Client: Which surface of the target, an AAA family ATPase from Chloroflexota, does this 92-residue minibinder cover?

Target: MDSPLISIVGPCSAGKSELARRLRAVGYRVKEVRQEHSGIPTLWRRFSSPDCLIYLDVDLQSAAQREGLEKPSSWWVEEREVRLVHAREHADLYIDTSALTPAEIFERALEFLDTEVTERNKKFHHRGH

Starting binder: GARALRESILELIRIQRAAGNATAVSVLREYLAIFEAERAAYAAATGDPDGLSPESYERLVAGFFDIMHEIYPDEDEPEGRRLRRRYRRRLQ

The predicted pose of the binder on its target:
């Protein structure tokens, strides 16, 4: 059986790739969903069935600073309000990364996933395979 | 251009239908509808029935490749590599 699938969604510059890298390094099966361009709000679950959905958010000003821009792109509002809203509403874990370092994002995700995976494994074994 | 993107979406739909990938066909049809709505809005605003603004074109091309990545997530899979190369060349 495959290990649990962890999917990460969020706007550009929220830190998805770095979190995915860190979680994979400690053994999680992780997928970054490229949700922000397609206009299909449910894309995150159309080609896979994630066991856990993590949504990484970042406010517009922090995203602009991370991109080296003086002001946010007007496109980023539509990204959040249309393309990402479904994933945000269905996330098992939501992290606003605006004031967090990559290490802090990883620590929050790891703490949640350790609890969630442990509970899922207990339910799976308890049901008597 | 916009015409080439439309033709690429339609071609990919045909390929996925022939491969029996019903999920990809469904997603690409939704995407085609988004493309057509953006083109219709551009036509209404400008009178150009076949165009898109440069910003809309770039965004729609990026979305097309996001869907391609979901269909062919392994960068080294030969069909996915061939199709990505074809569409990058066509949609420049």
């Amino acid at each position: 059986m495959d290990s649990p699938l962890i999917s990460i969604v969020g706007p550009c510059s929220a830190g998805k790739s770095e979190l995915a890298r860190r979680l994979r390094a400690v053994g999680y099966r992780v997928k970054e969903v490229r949700q922000e361009h397609s206009g299909i709000p449910t894309l995150w679950r159309r080609f896979s069935s994630p066991d856990c959905l993590i949504y990484l958010d970042v406010d517009l000003q922090s995203a602009a600073q991370r991109e080296g821009l003086e002001k946010p792109s007007s496109w980023w509002v539509e990204e959040r309000e249309v393309r990402l809203v479904h994933a945000r509403e269905h996330a098992d874990l939501y992290i606003d990364t605006s004031a967090l370092t990559p290490a802090e994002i990883f620590e929050r995700a790891l703490e949640f996933l350790d609890t969630e995976v442990t509970e899922r494994n207990k339910k799976f074994h308890h049901r008597g395979h | 251009g916009a015409r080439a993107l439309r033709e690429s979406i339609l071609e990919l739909i045909r390929i996925q239908r022939a491969a029996g990938n019903a999920t990809a066909v469904s997603v690409l049809r939704e995407y085609l509808a988004i493309f057509e709505a953006e083109r219709a809005a551009y036509a209404a605003a400008t009178g150009d029935p076949d165009g898109l603004s440069p910003e809309s074109y770039e965004r729609l091309v990026a979305g097309f490749f996001d869907i391609m990545h979901e269909i062919y997530p392994d960068e080294d899979e030969p069909e996915g590599r061939r199709l990505r190369r074809r569409y990058r060349r066509r949609l420049q």

Consultant: Mostly a loop region, from the target's R34 to F47, along with its strand residue K31 and helical W75. Binder helices 2 and 3 make the contacts. All structures and outcomes here are computed, with no measurements behind them.

Client: Call the best design so far the parent sequence. Are E70M and E77D together good or bad for predicted binding?

Consultant: Very bad. In helix 3, methionine keeps E70's packing against the target's L43 and F47 but forfeits its salt bridge to target K31. Loop position 77 makes no lasting contact, so the missing bridge is the likelier cause.

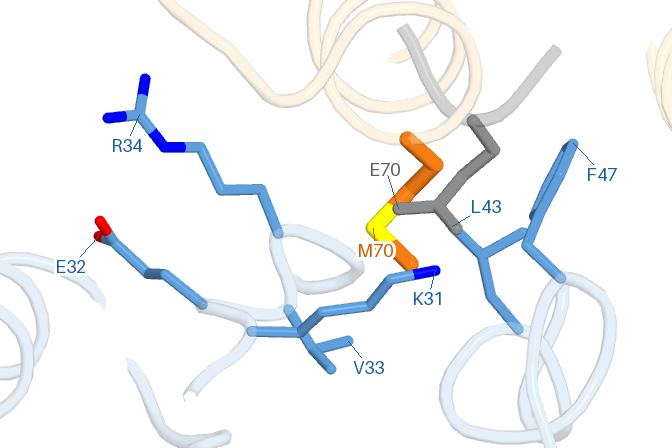
E70M near target K31, L43 and F47, with the old side chain gray, the new one orange and target residues blue. Here and below, any dashes link polar atoms that lie close in one sampled model; the text follows the consensus of the predictions, so the two can differ.

Client: Does E30W push predicted affinity up or down?

Consultant: Down. E30, in helix 2, forms a salt bridge with target R46. Tryptophan rests against the target's I40, P41 and R46, apparently a poor substitute for charge pairing. Binder S26 also loses its hydrogen bond to that arginine.

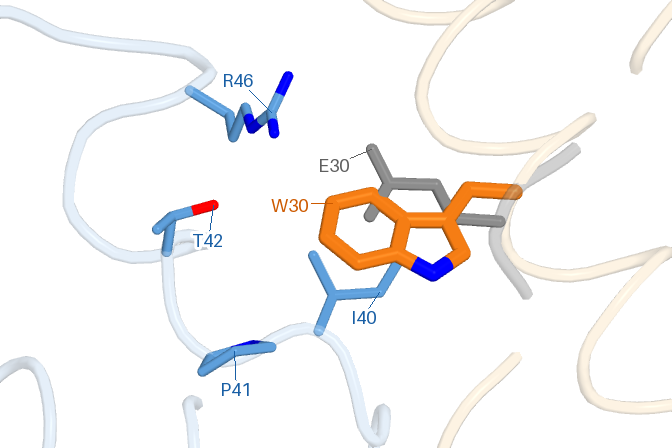
E30W beside target I40, P41 and R46.

Client: Is the variant with L10E and G63A predicted to bind more strongly than the parent sequence?

Consultant: No, equivalently. Position 10, in helix 1, is outside the interface, and 63, in helix 3, only grazes it. Binder D66 gains a salt bridge to target R34 while binder Y31 and A62 lose packing, perhaps an even trade. Neither change is kept.

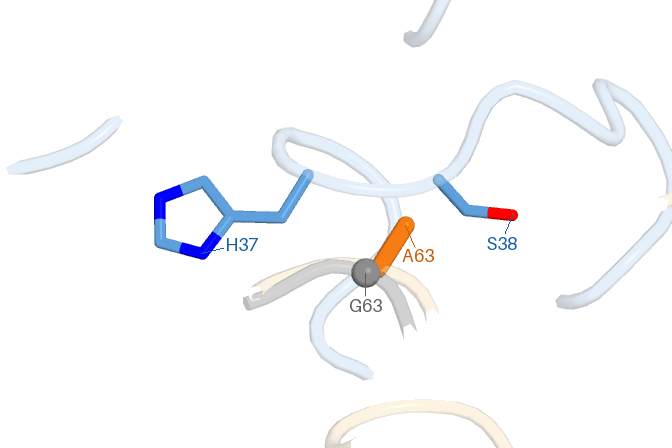
G63A beside target H37 and S38.

Client: Is R59D expected to raise, lower or preserve binding?

Consultant: Preserve it. Either helix 3 side chain lies against target W75, and aspartate replaces a like-charge approach to target R83 with a salt bridge. The contacts don't explain why that brings no gain. R59 stays.

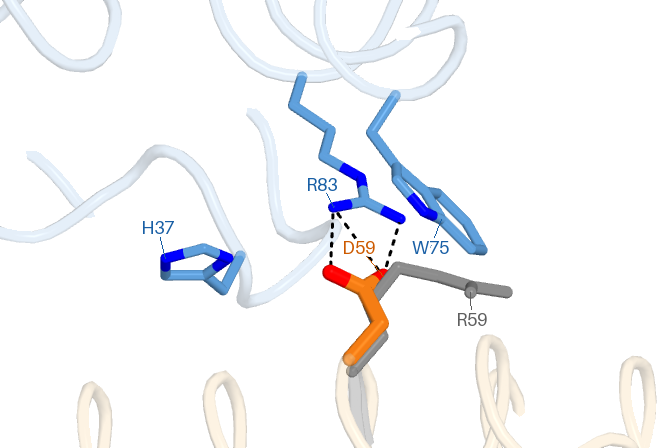
R59D beside target W75 and R83.

Client: Is the E30M variant modelled as a worse binder than the parent sequence?

Consultant: Yes, far worse. Methionine touches the target's I40 and R46, but the salt bridge and binder S26's hydrogen bond vanish again. Both hydrophobic replacements suggest that the negative charge matters here.

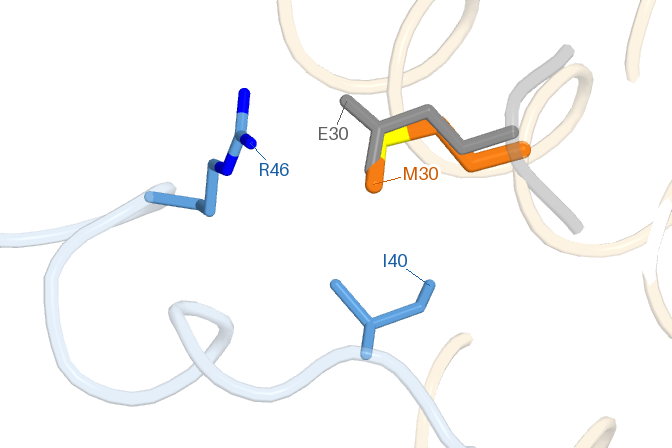
E30M beside target I40 and R46.

Client: Good or bad for computed binding: S26D, V27G, I34T and R59E?

Consultant: Very bad. No reliable bound arrangement emerges, so the new contacts are unknown. Glycine removes the valine side chain that sits against target R46 and F47, and may loosen helix 2, but no single change can be blamed.

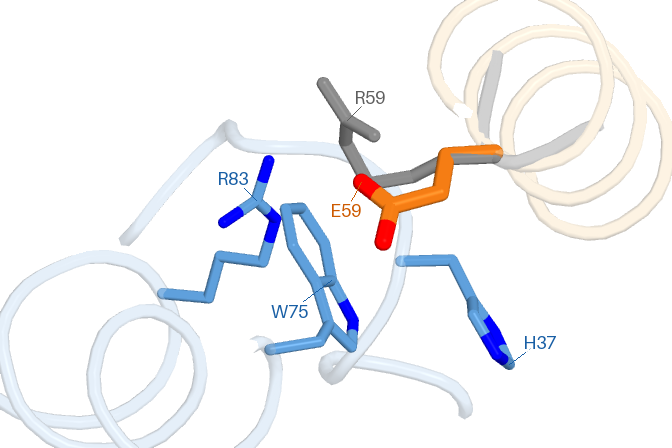
R59E near target W75 and R83, with the variant laid onto the earlier design's pose.

Client: I'd welcome your opinion on whether I34M with E70D moves predicted affinity up or down.

Consultant: Down. Position 34, in helix 2, still meets target G39. The shorter D70 keeps the bridge to target K31 but no longer reaches target L43, and binder I67 leaves target S38. Reach may matter as well as charge, though I34M could contribute.

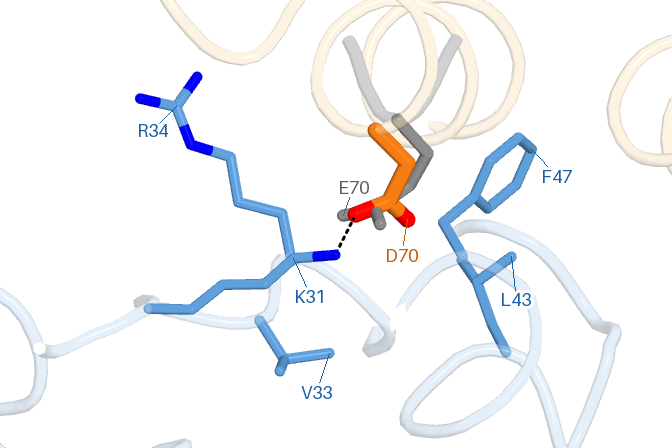
E70D beside target K31, L43 and F47.

Client: Do R59Q, A62D, H69Q and E70K make a stronger predicted binder?

Consultant: No, a weaker one. Q59 hydrogen-bonds to target R83, but positions 62 and 69 let go of target H37 and R34, respectively. Lysine at 70 cannot pair with the equally positive target K31, one plausible cause among several.

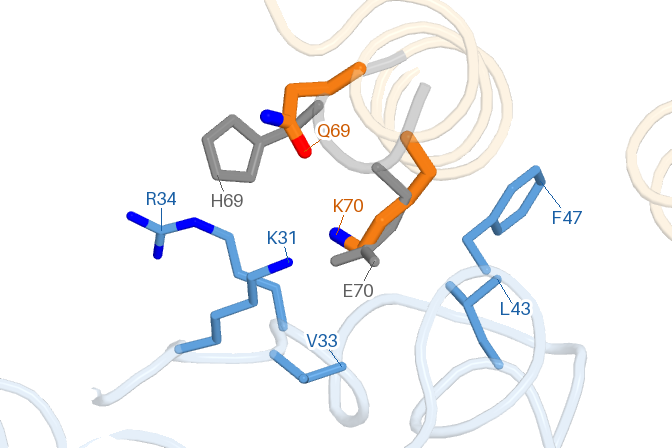
E70K and H69Q near target K31, R34 and F47.

Client: Indicate whether D66L raises, lowers or preserves modelled binding.

Consultant: It raises it, and L66 joins the parent sequence. This helix 3 position gives up a hydrogen bond to target H37 but still lies against that ring and target R34. Although some packing elsewhere disappears, leucine may be easier to bury here than a charged aspartate.

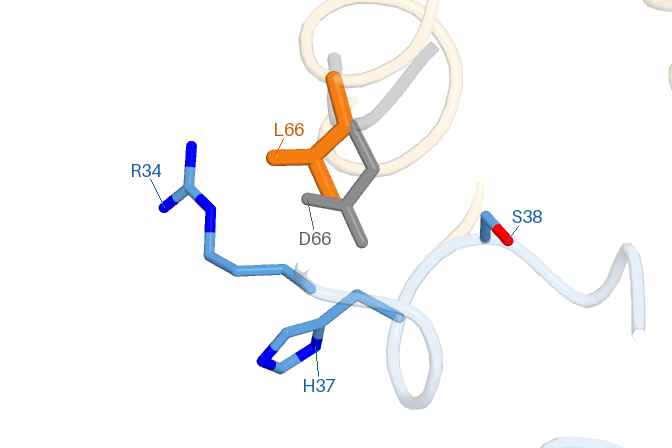
D66L beside target R34, H37 and S38.

Client: Is the variant with S26D and E70N expected to bind worse than this new parent sequence?

Consultant: Yes, worse. In helix 2, D26 only brushes target R46, where serine makes a hydrogen bond. N70 reduces the salt bridge with target K31 to a hydrogen bond. Either loss could be responsible.

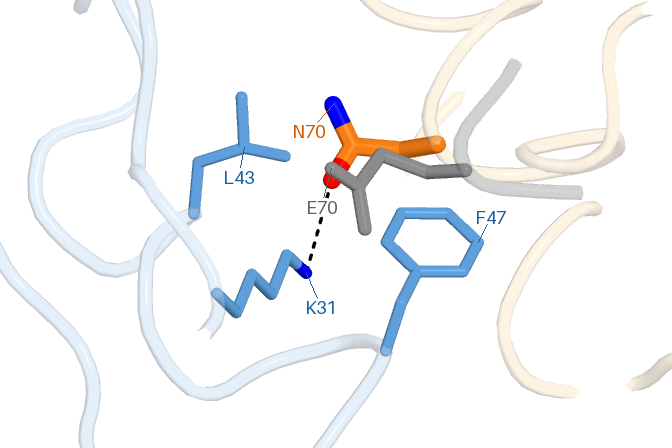
E70N beside target K31 and F47.

Client: Is A62R good or bad for predicted binding?

Consultant: Neither. Arginine reaches from helix 3 to target H37, which alanine no longer steadily contacts, but that seems to add little. The parent sequence stands.

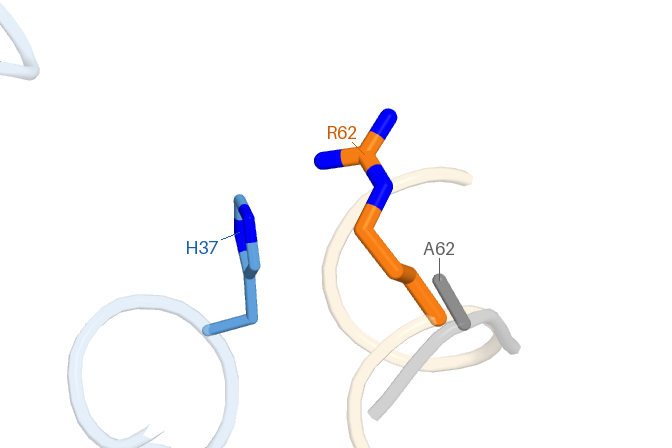
A62R beside target H37.

Client: Which way do I34V and H69E push computed affinity?

Consultant: Up, and both carry forward. The smaller V34 only skims target G39 and I40. In helix 3, H69 has no stable partner in the parent sequence, whereas glutamate forms a salt bridge with target R34. That probably drives the gain, though neither change is tested alone.

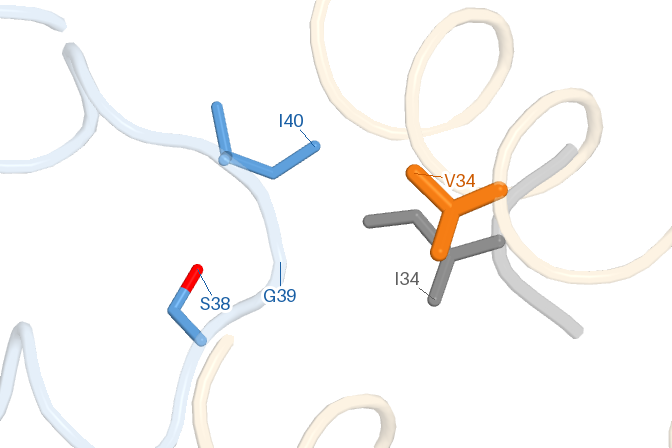
I34V beside target G39 and I40.

Client: Is the variant with A24L, V34L, L66I and E70A a stronger binder in the predictions?

Consultant: No, far weaker, and it cannot be placed on the target with confidence. Alanine cannot bridge to target K31, and beta-branched isoleucine may fit poorly where L66 now nestles among the target's R34, H37, S38 and L43. Both explanations are conjecture.

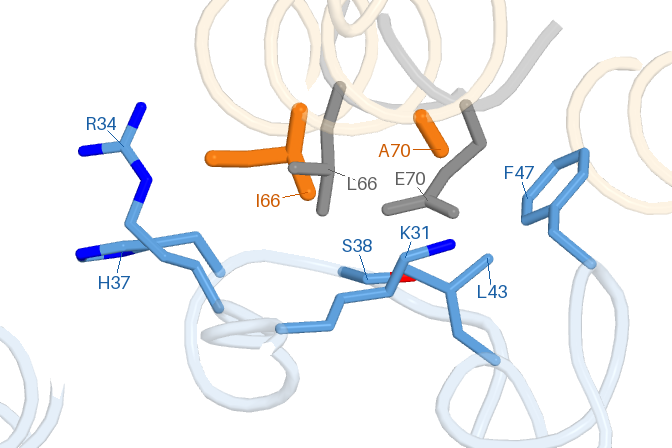
L66I and E70A near target K31, R34, H37 and F47.

Client: Should A62R with E77D be expected to raise, lower or preserve binding?

Consultant: Preserve it. R62 again reaches target H37 and binder V34 settles against target G39, while loop position 77 remains unengaged. Neither change is adopted.

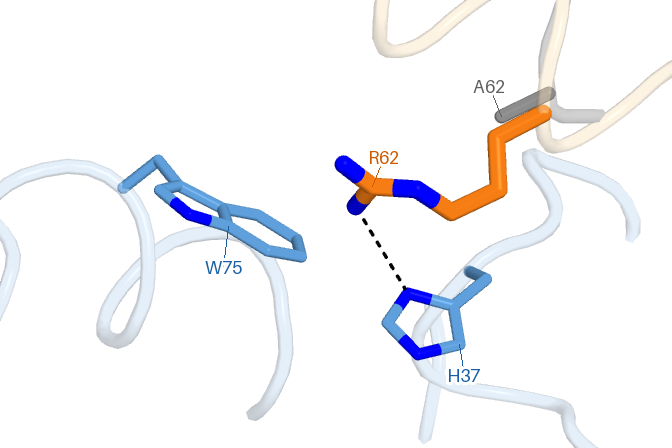
A62R near target H37 and W75.

Client: Is A62R alone predicted to bind worse than the current parent sequence?

Consultant: No, they're comparable, so the parent sequence stays. With V34 and E69 present, the added contact with target H37 still seems to offer little.

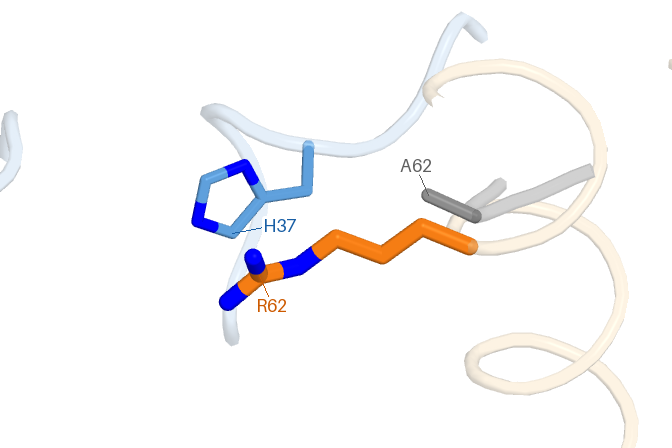
A62R with target H37.

Client: Good or bad for modelled binding: Y31T, A62R, E75P and E77D?

Consultant: Good, and all are kept. In helix 2, threonine only grazes target I40, which tyrosine leans on. R62 meets target H37, and loop positions 75 and 77 have no steady partner. Elsewhere, binder E55 gains contact with target W75, and binder R59 bridges to target E78. Since A62R with E77D is neutral, Y31T or E75P probably matters, perhaps by shifting the fit or stiffening the loop.

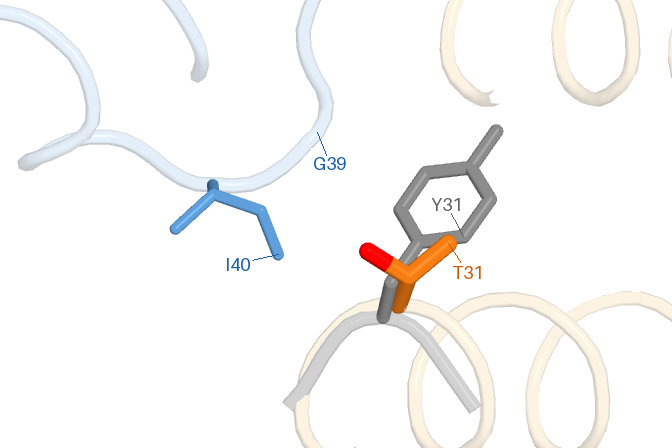
Y31T beside target G39 and I40.

Client: Which design is best overall?

Consultant: That last variant, which carries Y31T, I34V, A62R, D66L, H69E, E75P and E77D. It has a confidently modelled interface and is predicted to bind far better than the start.

Final binder: GARALRESILELIRIQRAAGNATAVSVLRETLAVFEAERAAYAAATGDPDGLSPESYERLVRGFFLIMEEIYPDPDDPEGRRLRRRYRRRLQ

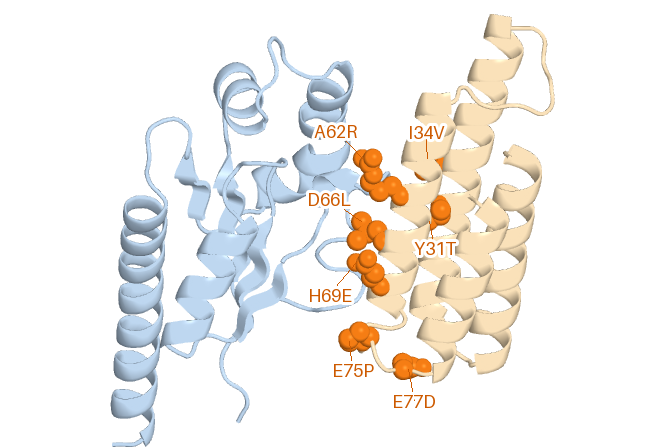
The whole final complex, with the target pale blue, the binder pale orange and side chains that differ from the start as orange spheres.

Client: What does this target want from a binder?

Consultant: The predictions favor glutamates facing its positive residues: binder E30 with target R46, E70 with target K31 and, less certainly, E69 with target R34. They favor leucine over aspartate at binder position 66, the only gain traced to a single change. Around these, the best design keeps binder T23, V27 and I71 against the ring of target F47, and binder S26 hydrogen-bonded to target R46.

Avoid trading E30 for hydrophobic bulk. Be wary of shortening, neutralizing or reversing E70, since every such variant fares worse, though always alongside other changes. And an extra contact need not improve predicted binding, as R59D and A62R show.